# Mutating a minibinder against a CinA domain

A glutamate on one strand of the target offers a binder two handles: a charged side chain, and a backbone open to hydrogen bonding. Beside that strand, a helix completes the site. The target is the CinA C-terminal domain-containing protein from Microbacterium, possibly just one domain of it, and the design is a 68-residue minibinder.

Target sequence: MTHIEELARRAQETGTVIAVAESLTSGNLAATIGAAEGAGDWFAGGVVAYRLETKHRVLDLAEGIDPCSPECAEQLARAVRDLTGADLAVSATGVGGPEPHDGHEPGTVYLGWSDGDATGHVLLELDGEPEQVIDGSVNAALGLLIDRMRR

Starting binder: MKKEELKKYYELTKEIIEILAEAQKSGNRVKIFKDEDGIAIFVYKKNEKLIEKLKKLGYKVIEIKPKK

Backbone model:
Amino acid sequence: MTHIEELARRAQETGTVIAVAESLTSGNLAATIGAAEGAGDWFAGGVVAYRLETKHRVLDLAEGIDPCSPECAEQLARAVRDLTGADLAVSATGVGGPEPHDGHEPGTVYLGWSDGDATGHVLLELDGEPEQVIDGSVNAALGLLIDRMRR
Amino acid sequence: MKKEELKKYYELTKEIIEILAEAQKSGNRVKIFKDEDGIAIFVYKKNEKLIEKLKKLGYKVIEIKPKK
Repeated sequence: MTHIEELARRAQETGTVIAVAESLTSGNLAATIGAAEGAGDWFAGGVVAYRLETKHRVLDLAEGIDPCSPECAEQLARAVRDLTGADLAVSATGVGGPEPHDGHEPGTVYLGWSDGDATGHVLLELDGEPEQVIDGSVNAALGLLIDRMRR
Repeated sequence: MKKEELKKYYELTKEIIEILAEAQKSGNRVKIFKDEDGIAIFVYKKNEKLIEKLKKLGYKVIEIKPKK
């Protein structure tokens, strides 16, 4: 069973509504989730906050927060959960490459999560071209959603 | 870009998420690579429990510097 198939099954069974906040993944996470069977029942959608200004304006990111950081990932997840009314949200923010950015190497990605009671993050350090880093980030974000639904 | 052009590259187990979070709490660092044999994980600091968990999930684990 693929990650998306398992996510869809669990979301249907538990009635858990999810949302996503994306930066480097550029909407690929939302597209993957939205293509899943029955997604209209449990996928609230999300925000692609590609630019720092969008993170501030739409997702209420605090000033002075490094967009490639645990703090950013957690704030984005919390904000998109609140904005969409979801039960659980994840975020993905980091450096896809091929160039380093603000002292972060390509493949540095923070995933954030929020379930309303708590927030958290996981750091990914992935090798590869930008599209491979994006793919790995999407795959890991689906795994994170499944992990948080286990309780 | 069409969906068939965005090929799956990293098929990580979902269990790796908790293991990564645990390693990071202890100040360890890992880097995830893919070579011709599959997914390899470079572990920067020796940690026998971390290495055992990763190997049990089927990952190739390397305790050398990941700059290569």

All structures and outcomes here come from computation, with nothing measured by experiment. Each variant is built on the running best and compared with it, beginning with the starting binder.

## I32→F

How does I32→F change predicted binding?

Prediction: Greatly impaired binding. Binder I32 sits in a strand, hydrogen-bonding backbone to backbone with target E125 and D127 while its side chain rests against L126. With phenylalanine, the binder cannot be placed reliably. A ring may be too bulky where the chains meet so closely. I32 stays.

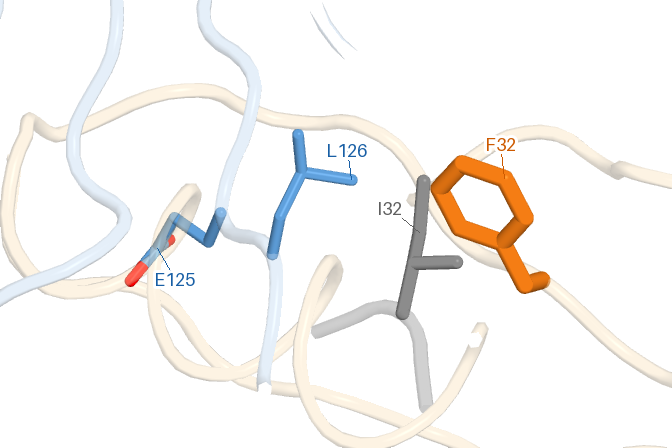
I32→F overlaid on the earlier pose near target E125 and L126, with the old side chain gray, the new one orange and target residues blue. Dashes in these pictures mark polar contacts in a single prediction; a bond that most other predictions lack is treated as absent in the text.

## Y10→I and L12→P

Before Y10→I and L12→P go on the order sheet, are they expected to hurt binding?

Prediction: Yes, binding suffers badly. Binder Y10, in a loop, lies against target L126 and G136 and hydrogen-bonds to D135 and the D127 backbone. The backbone of binder L12 bonds to target H3 and N139. Isoleucine lacks the hydroxyl and proline the backbone NH, so either could explain why no dependable complex emerges. Both are dropped.

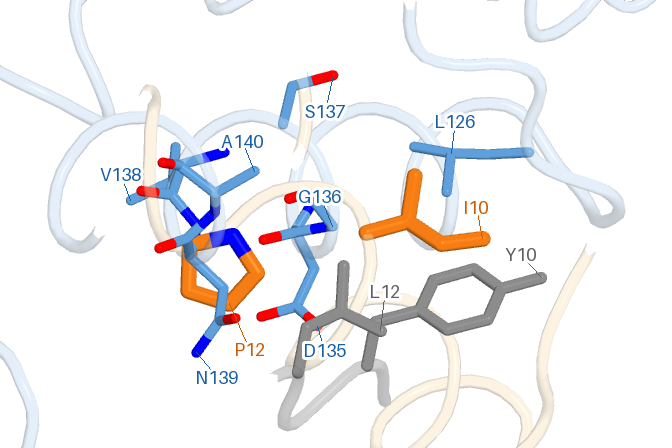
Y10→I and L12→P overlaid on the earlier pose near target L126, D135, G136 and N139.

## L12→K and Q24→F

Up, down or flat: modelled binding after L12→K and Q24→F?

Prediction: Sharply down. Binder Q24, on the second helix, touches target L123 and hydrogen-bonds to its backbone, a bond phenylalanine's side chain cannot make. Lysine meanwhile brings charge to loop position 12. The binder's placement becomes uncertain, the two effects cannot be separated, and neither mutation is kept.

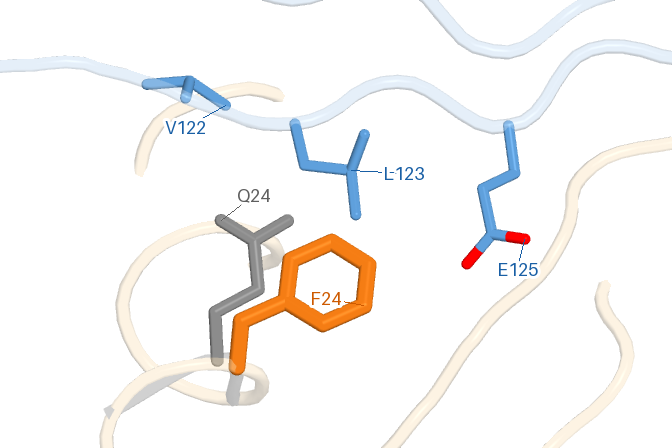
Q24→F overlaid on the earlier pose beside target V122, L123 and E125.

## Y9→N and Q24→H

Is the variant with Y9→N and Q24→H predicted to be affinity-enhancing, affinity-reducing or neutral?

Prediction: Strongly affinity-reducing. Binder Y9 leans on target Q132 and bonds through its backbone to D135. Asparagine offers less surface there, while histidine may not reproduce the bond from position 24 to target L123. No trustworthy arrangement results, and either change could be responsible. Both are discarded.

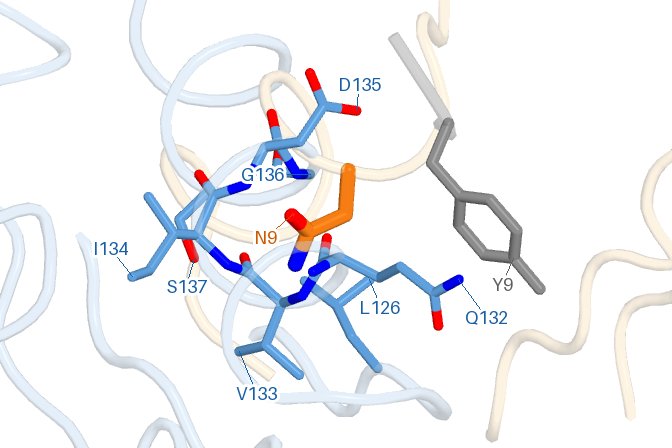
Y9→N overlaid on the earlier pose near target Q132, D135 and G136.

## K65→E

Does K65→E make a better or a worse binder in the model?

Prediction: A much worse binder. K65 lies in a loop near the binder's C-terminus and has no lasting contact with the target. Reversing its charge nevertheless leaves the complex unresolved, which the contacts do not explain. K65 stays.

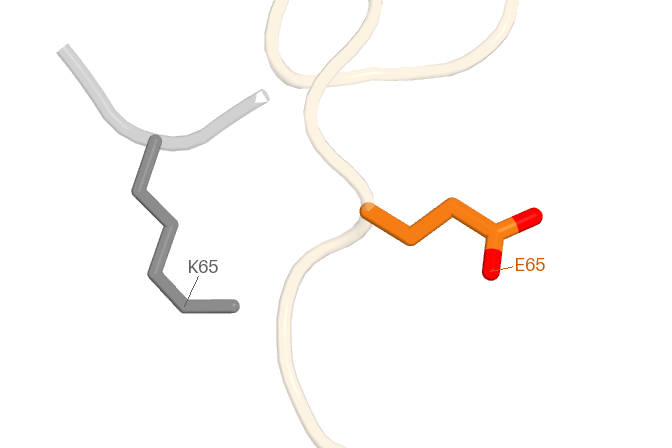
K65→E overlaid on the earlier pose, with no target residue close enough to draw.

## L20→E

Could L20→E cost the binder some of its predicted grip?

Prediction: Yes, the grip loosens greatly. Binder L20 extends from the second helix to meet target V122, one hydrocarbon side chain against another. With glutamate, the binder finds no settled position, plausibly because a charge is costly to bury against valine. L20 stays.

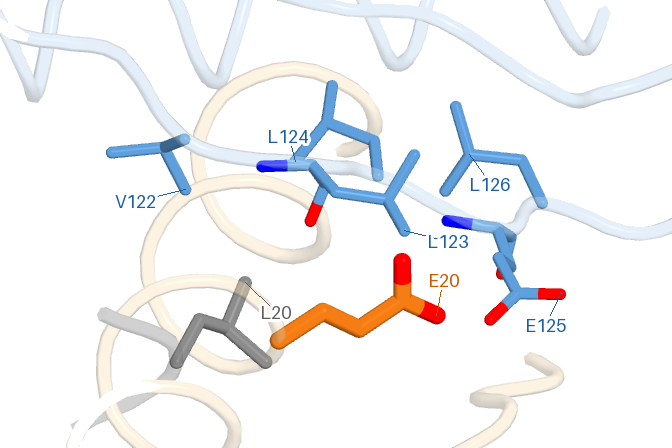
L20→E overlaid on the earlier pose beside the target strand from V122 to L126.

## L12→E and F33→L

What is the computed binding outcome of L12→E with F33→L?

Prediction: Severely impaired binding. Binder F33 follows I32 in the strand and lies against target D127. Leucine removes its flat ring, while glutamate puts a charge in the loop beside target H3 and N139. The model yields no credible complex, and blame cannot be assigned to either alone. Neither is kept.

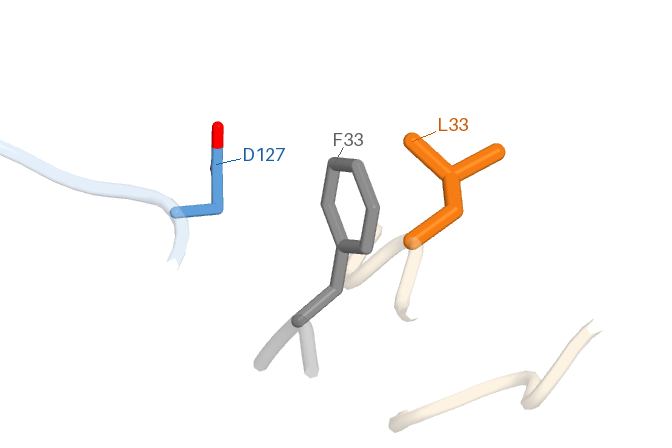
F33→L overlaid on the earlier pose beside target D127.

## E15→I

Should we expect E15→I to hurt binding?

Prediction: Yes, binding suffers heavily. Binder E15, early in the second helix, makes no steady contact with the target in this design, yet with isoleucine the pose becomes unreliable. Losing a negative charge in the vicinity of target R150 might matter, but the existing contacts give no explanation. E15 stays.

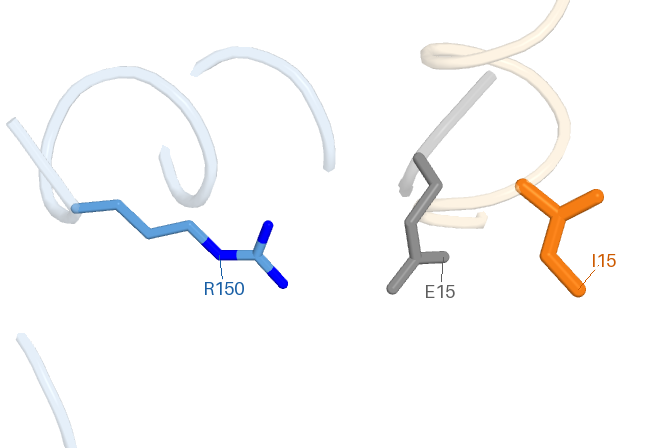
E15→I overlaid on the earlier pose near target R150.

## L12→N and R29→L

With L12→N and R29→L, is predicted binding up, down or flat?

Prediction: Far down. Binder R29, in the loop before the strand, lies along target E125 and forms a salt bridge with it. Leucine cannot pair with that charge, and asparagine makes position 12 smaller and polar. Either may contribute to the loss of a well-defined complex. Both are dropped.

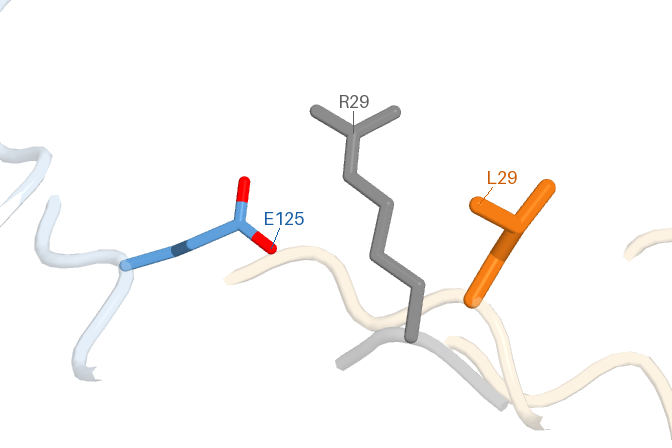
R29→L overlaid on the earlier pose beside target E125.

## L12→M and I17→V

Do L12→M and I17→V together enhance, reduce or preserve computed affinity?

Prediction: They reduce it greatly. Binder I17, on the second helix, nestles against target A140 and L144. Valine is a carbon shorter and may leave a gap, while methionine makes position 12 more flexible. Both preserve hydrophobicity, yet no convincing pose survives, and the cause is not isolated. Neither is kept.

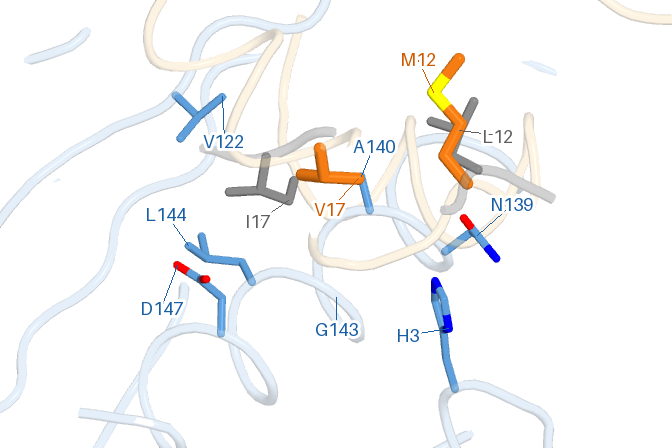
I17→V and L12→M overlaid on the earlier pose near target H3, N139, A140 and L144.

## L12→F

Would you expect a better or a worse binder from L12→F?

Prediction: A better binder. Leucine's contacts here are backbone hydrogen bonds to target H3 and N139. Phenylalanine keeps them and lays its ring against target G136, N139 and A140. Glycine and alanine leave a shallow patch on a helix, which a broad, flat side chain probably covers well. Elsewhere, binder I17 gains contact with target V122 and G143, while binder K14 loses touch with target I146.

Every earlier substitution at position 12 came with a second mutation, so only phenylalanine has been judged alone. This variant becomes the running best.

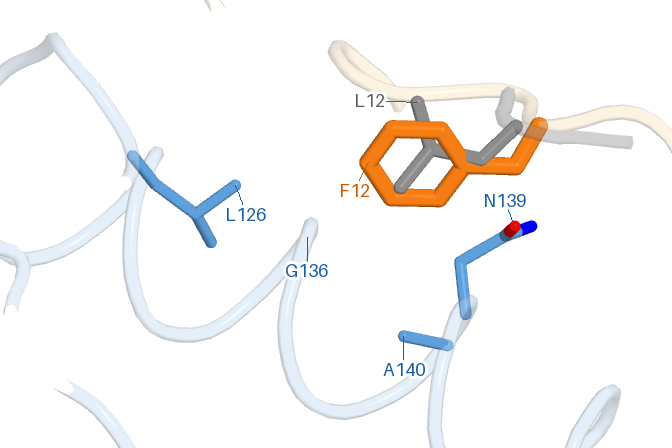
L12→F with target L126, G136, N139 and A140.

## Y10→L and L20→R

Might Y10→L and L20→R weaken the modelled grip?

Prediction: Yes, the grip loosens drastically. Leucine, like isoleucine before it, cannot supply binder Y10's side-chain bond to the target D127 backbone. Arginine, like glutamate, brings charge to the hydrophobic contact with target V122. Both are plausible reasons why the binder no longer docks convincingly, and both are discarded.

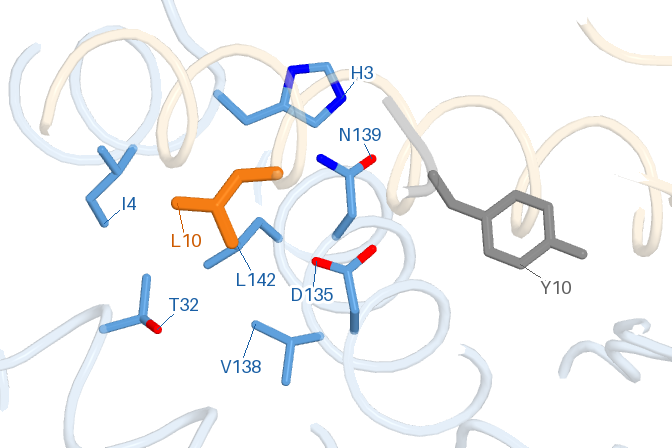
Y10→L overlaid on the earlier pose near target H3, D135, V138 and N139.

## Q24→N and I64→V

How would you characterise predicted binding after Q24→N and I64→V?

Prediction: Improved binding. Binder N24 retains glutamine's contact with target L123 and the hydrogen bond to its backbone. A shorter amide may suit this spot, where both ring-bearing replacements belonged to losing variants. Binder position 64, in a loop, has no steady target contact before or after.

Farther away, binder Y9 gains a hydrogen bond to target E131 and now rests on D135. Binder Y9 and Y10 lose their backbone bonds to D135, and binder I17 leaves target V122. These shifts do not clearly explain the gain, and neither mutation can claim it alone. Both enter the running best.

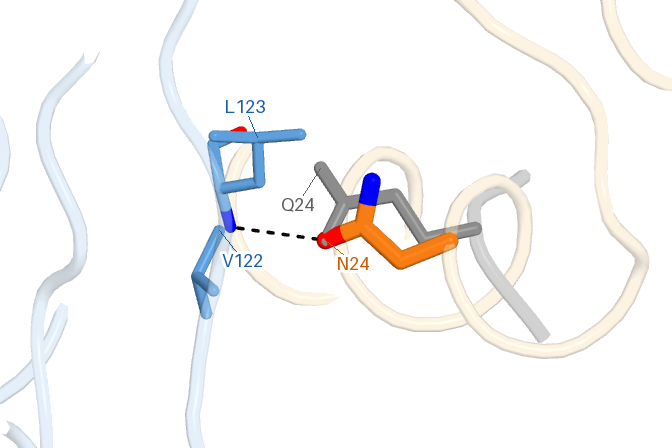
Q24→N with target V122 and L123.

## T13→S and I17→L

Before ordering T13→S with I17→L, should we expect binding to suffer?

Prediction: Yes, and severely. Binder T13, in the loop, only grazes target H3, while binder I17 fits against target A140, G143 and L144. Serine removes a methyl group and leucine moves a branch point. Either might disturb the fit, and the resulting pose is too uncertain to show which. Neither is kept.

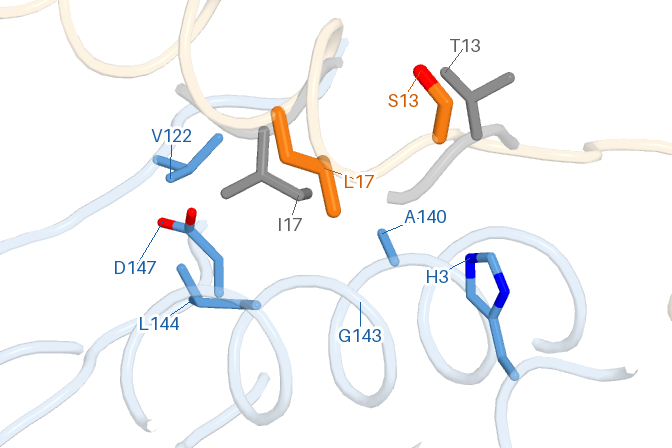
I17→L and T13→S with target H3, A140, G143 and L144.

## T13→S

Up, down or flat: computed binding after T13→S alone?

Prediction: Steeply down. The binder again has no reliable placement, so the previous loss need not involve I17→L. The faint contact with target H3 hardly explains this, though threonine's branched side chain may help shape the binder's loop. T13 stays.

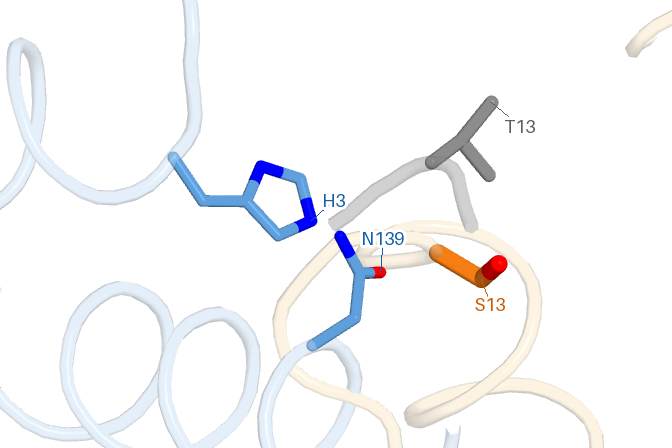
T13→S overlaid on the earlier pose near target H3 and N139.

## K14→V

In the model, is K14→V affinity-enhancing, affinity-reducing or neutral?

Prediction: Affinity-enhancing. Binder K14, early in the second helix, forms a salt bridge with target E6, but in the starting design it also sits near the like charge of target R150. Valine gives up the bridge and tucks against target G143, I146, D147 and R150.

Binder E15 now forms a salt bridge with R150, binder I17 reaches target D147, and binder Y10 regains its backbone bond to target D135. Binder Y9 loses its bond to target E131. Closer packing and less positive charge near R150 probably outweigh the losses. This variant becomes the running best.

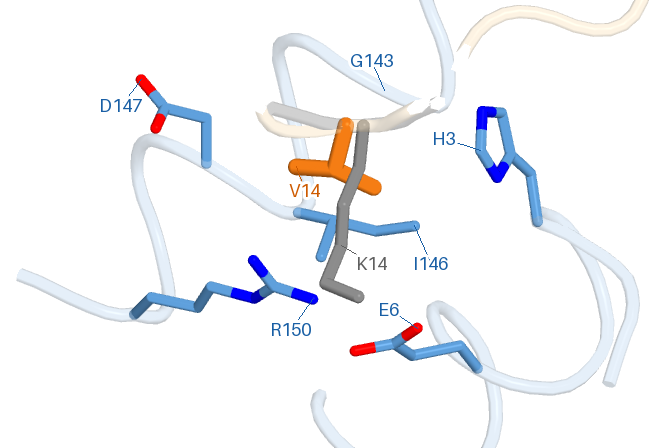
K14→V with target E6, G143, I146, D147 and R150.

## I32→Y

Is the binder predicted to be better or worse with I32→Y?

Prediction: Much worse. Binder I32 still pairs with the backbone of target E125 and D127 and touches L126. Tyrosine, like phenylalanine, leaves no dependable complex. Together they suggest that a ring crowds this position, or that the strand benefits from isoleucine's branching close to the backbone. I32 stays.

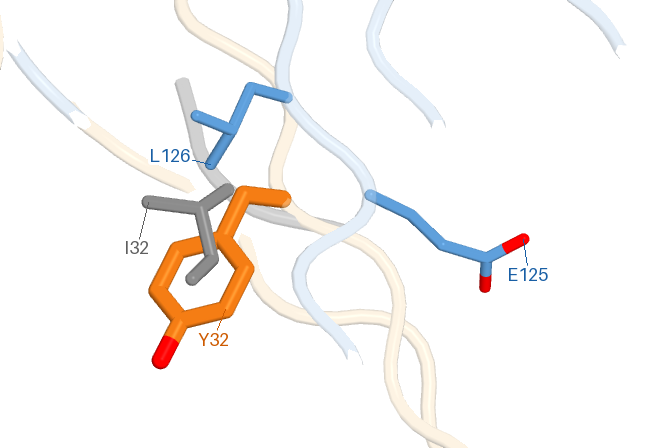
I32→Y with target E125 and L126.

## The best design

The best design carries L12→F, K14→V, Q24→N and I64→V. It has a confidently modelled interface and is predicted to bind far better than the starting binder.

Final binder: MKKEELKKYYEFTVEIIEILAEANKSGNRVKIFKDEDGIAIFVYKKNEKLIEKLKKLGYKVIEVKPKK

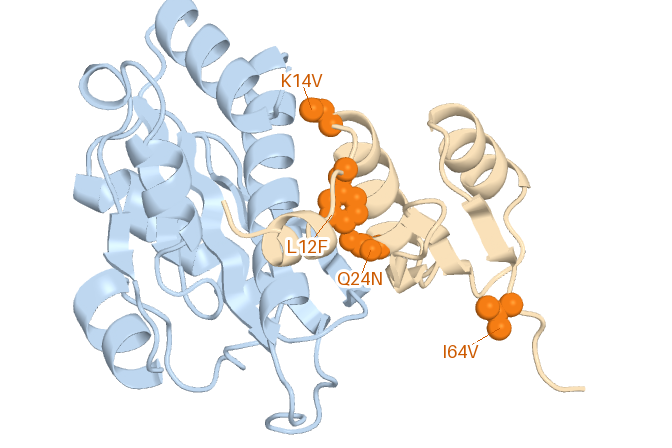
The whole final complex, with the target pale blue, the binder pale orange and side chains that differ from the start as orange spheres.

## What this target wants

Along the target's strand, the predictions favor backbone pairing with E125 and D127 through an isoleucine at binder position 32, and a hydrophobic leucine at 20 against target V122. The best model also keeps a small amide at 24 bonded to target L123, arginine at 29 paired with E125, and phenylalanine at 33 against D127, though none of these was tested alone.

Along the target's helix, they favor close hydrophobic cover: an aromatic ring at binder position 12 over target G136 and A140, and a compact valine at 14 against G143 and I146. Binder I17 lies against target A140 and L144, and binder Y10 links the helix to the strand. At the helix's end, binder E15 and E18 pair with target R150 and R151.

The predictions argue against rings at binder position 32, charge at 20 and a return to lysine at 14. They also favor leaving binder T13, E15 and K65 alone: each had little or no target contact when mutated, yet each change brought a large predicted loss.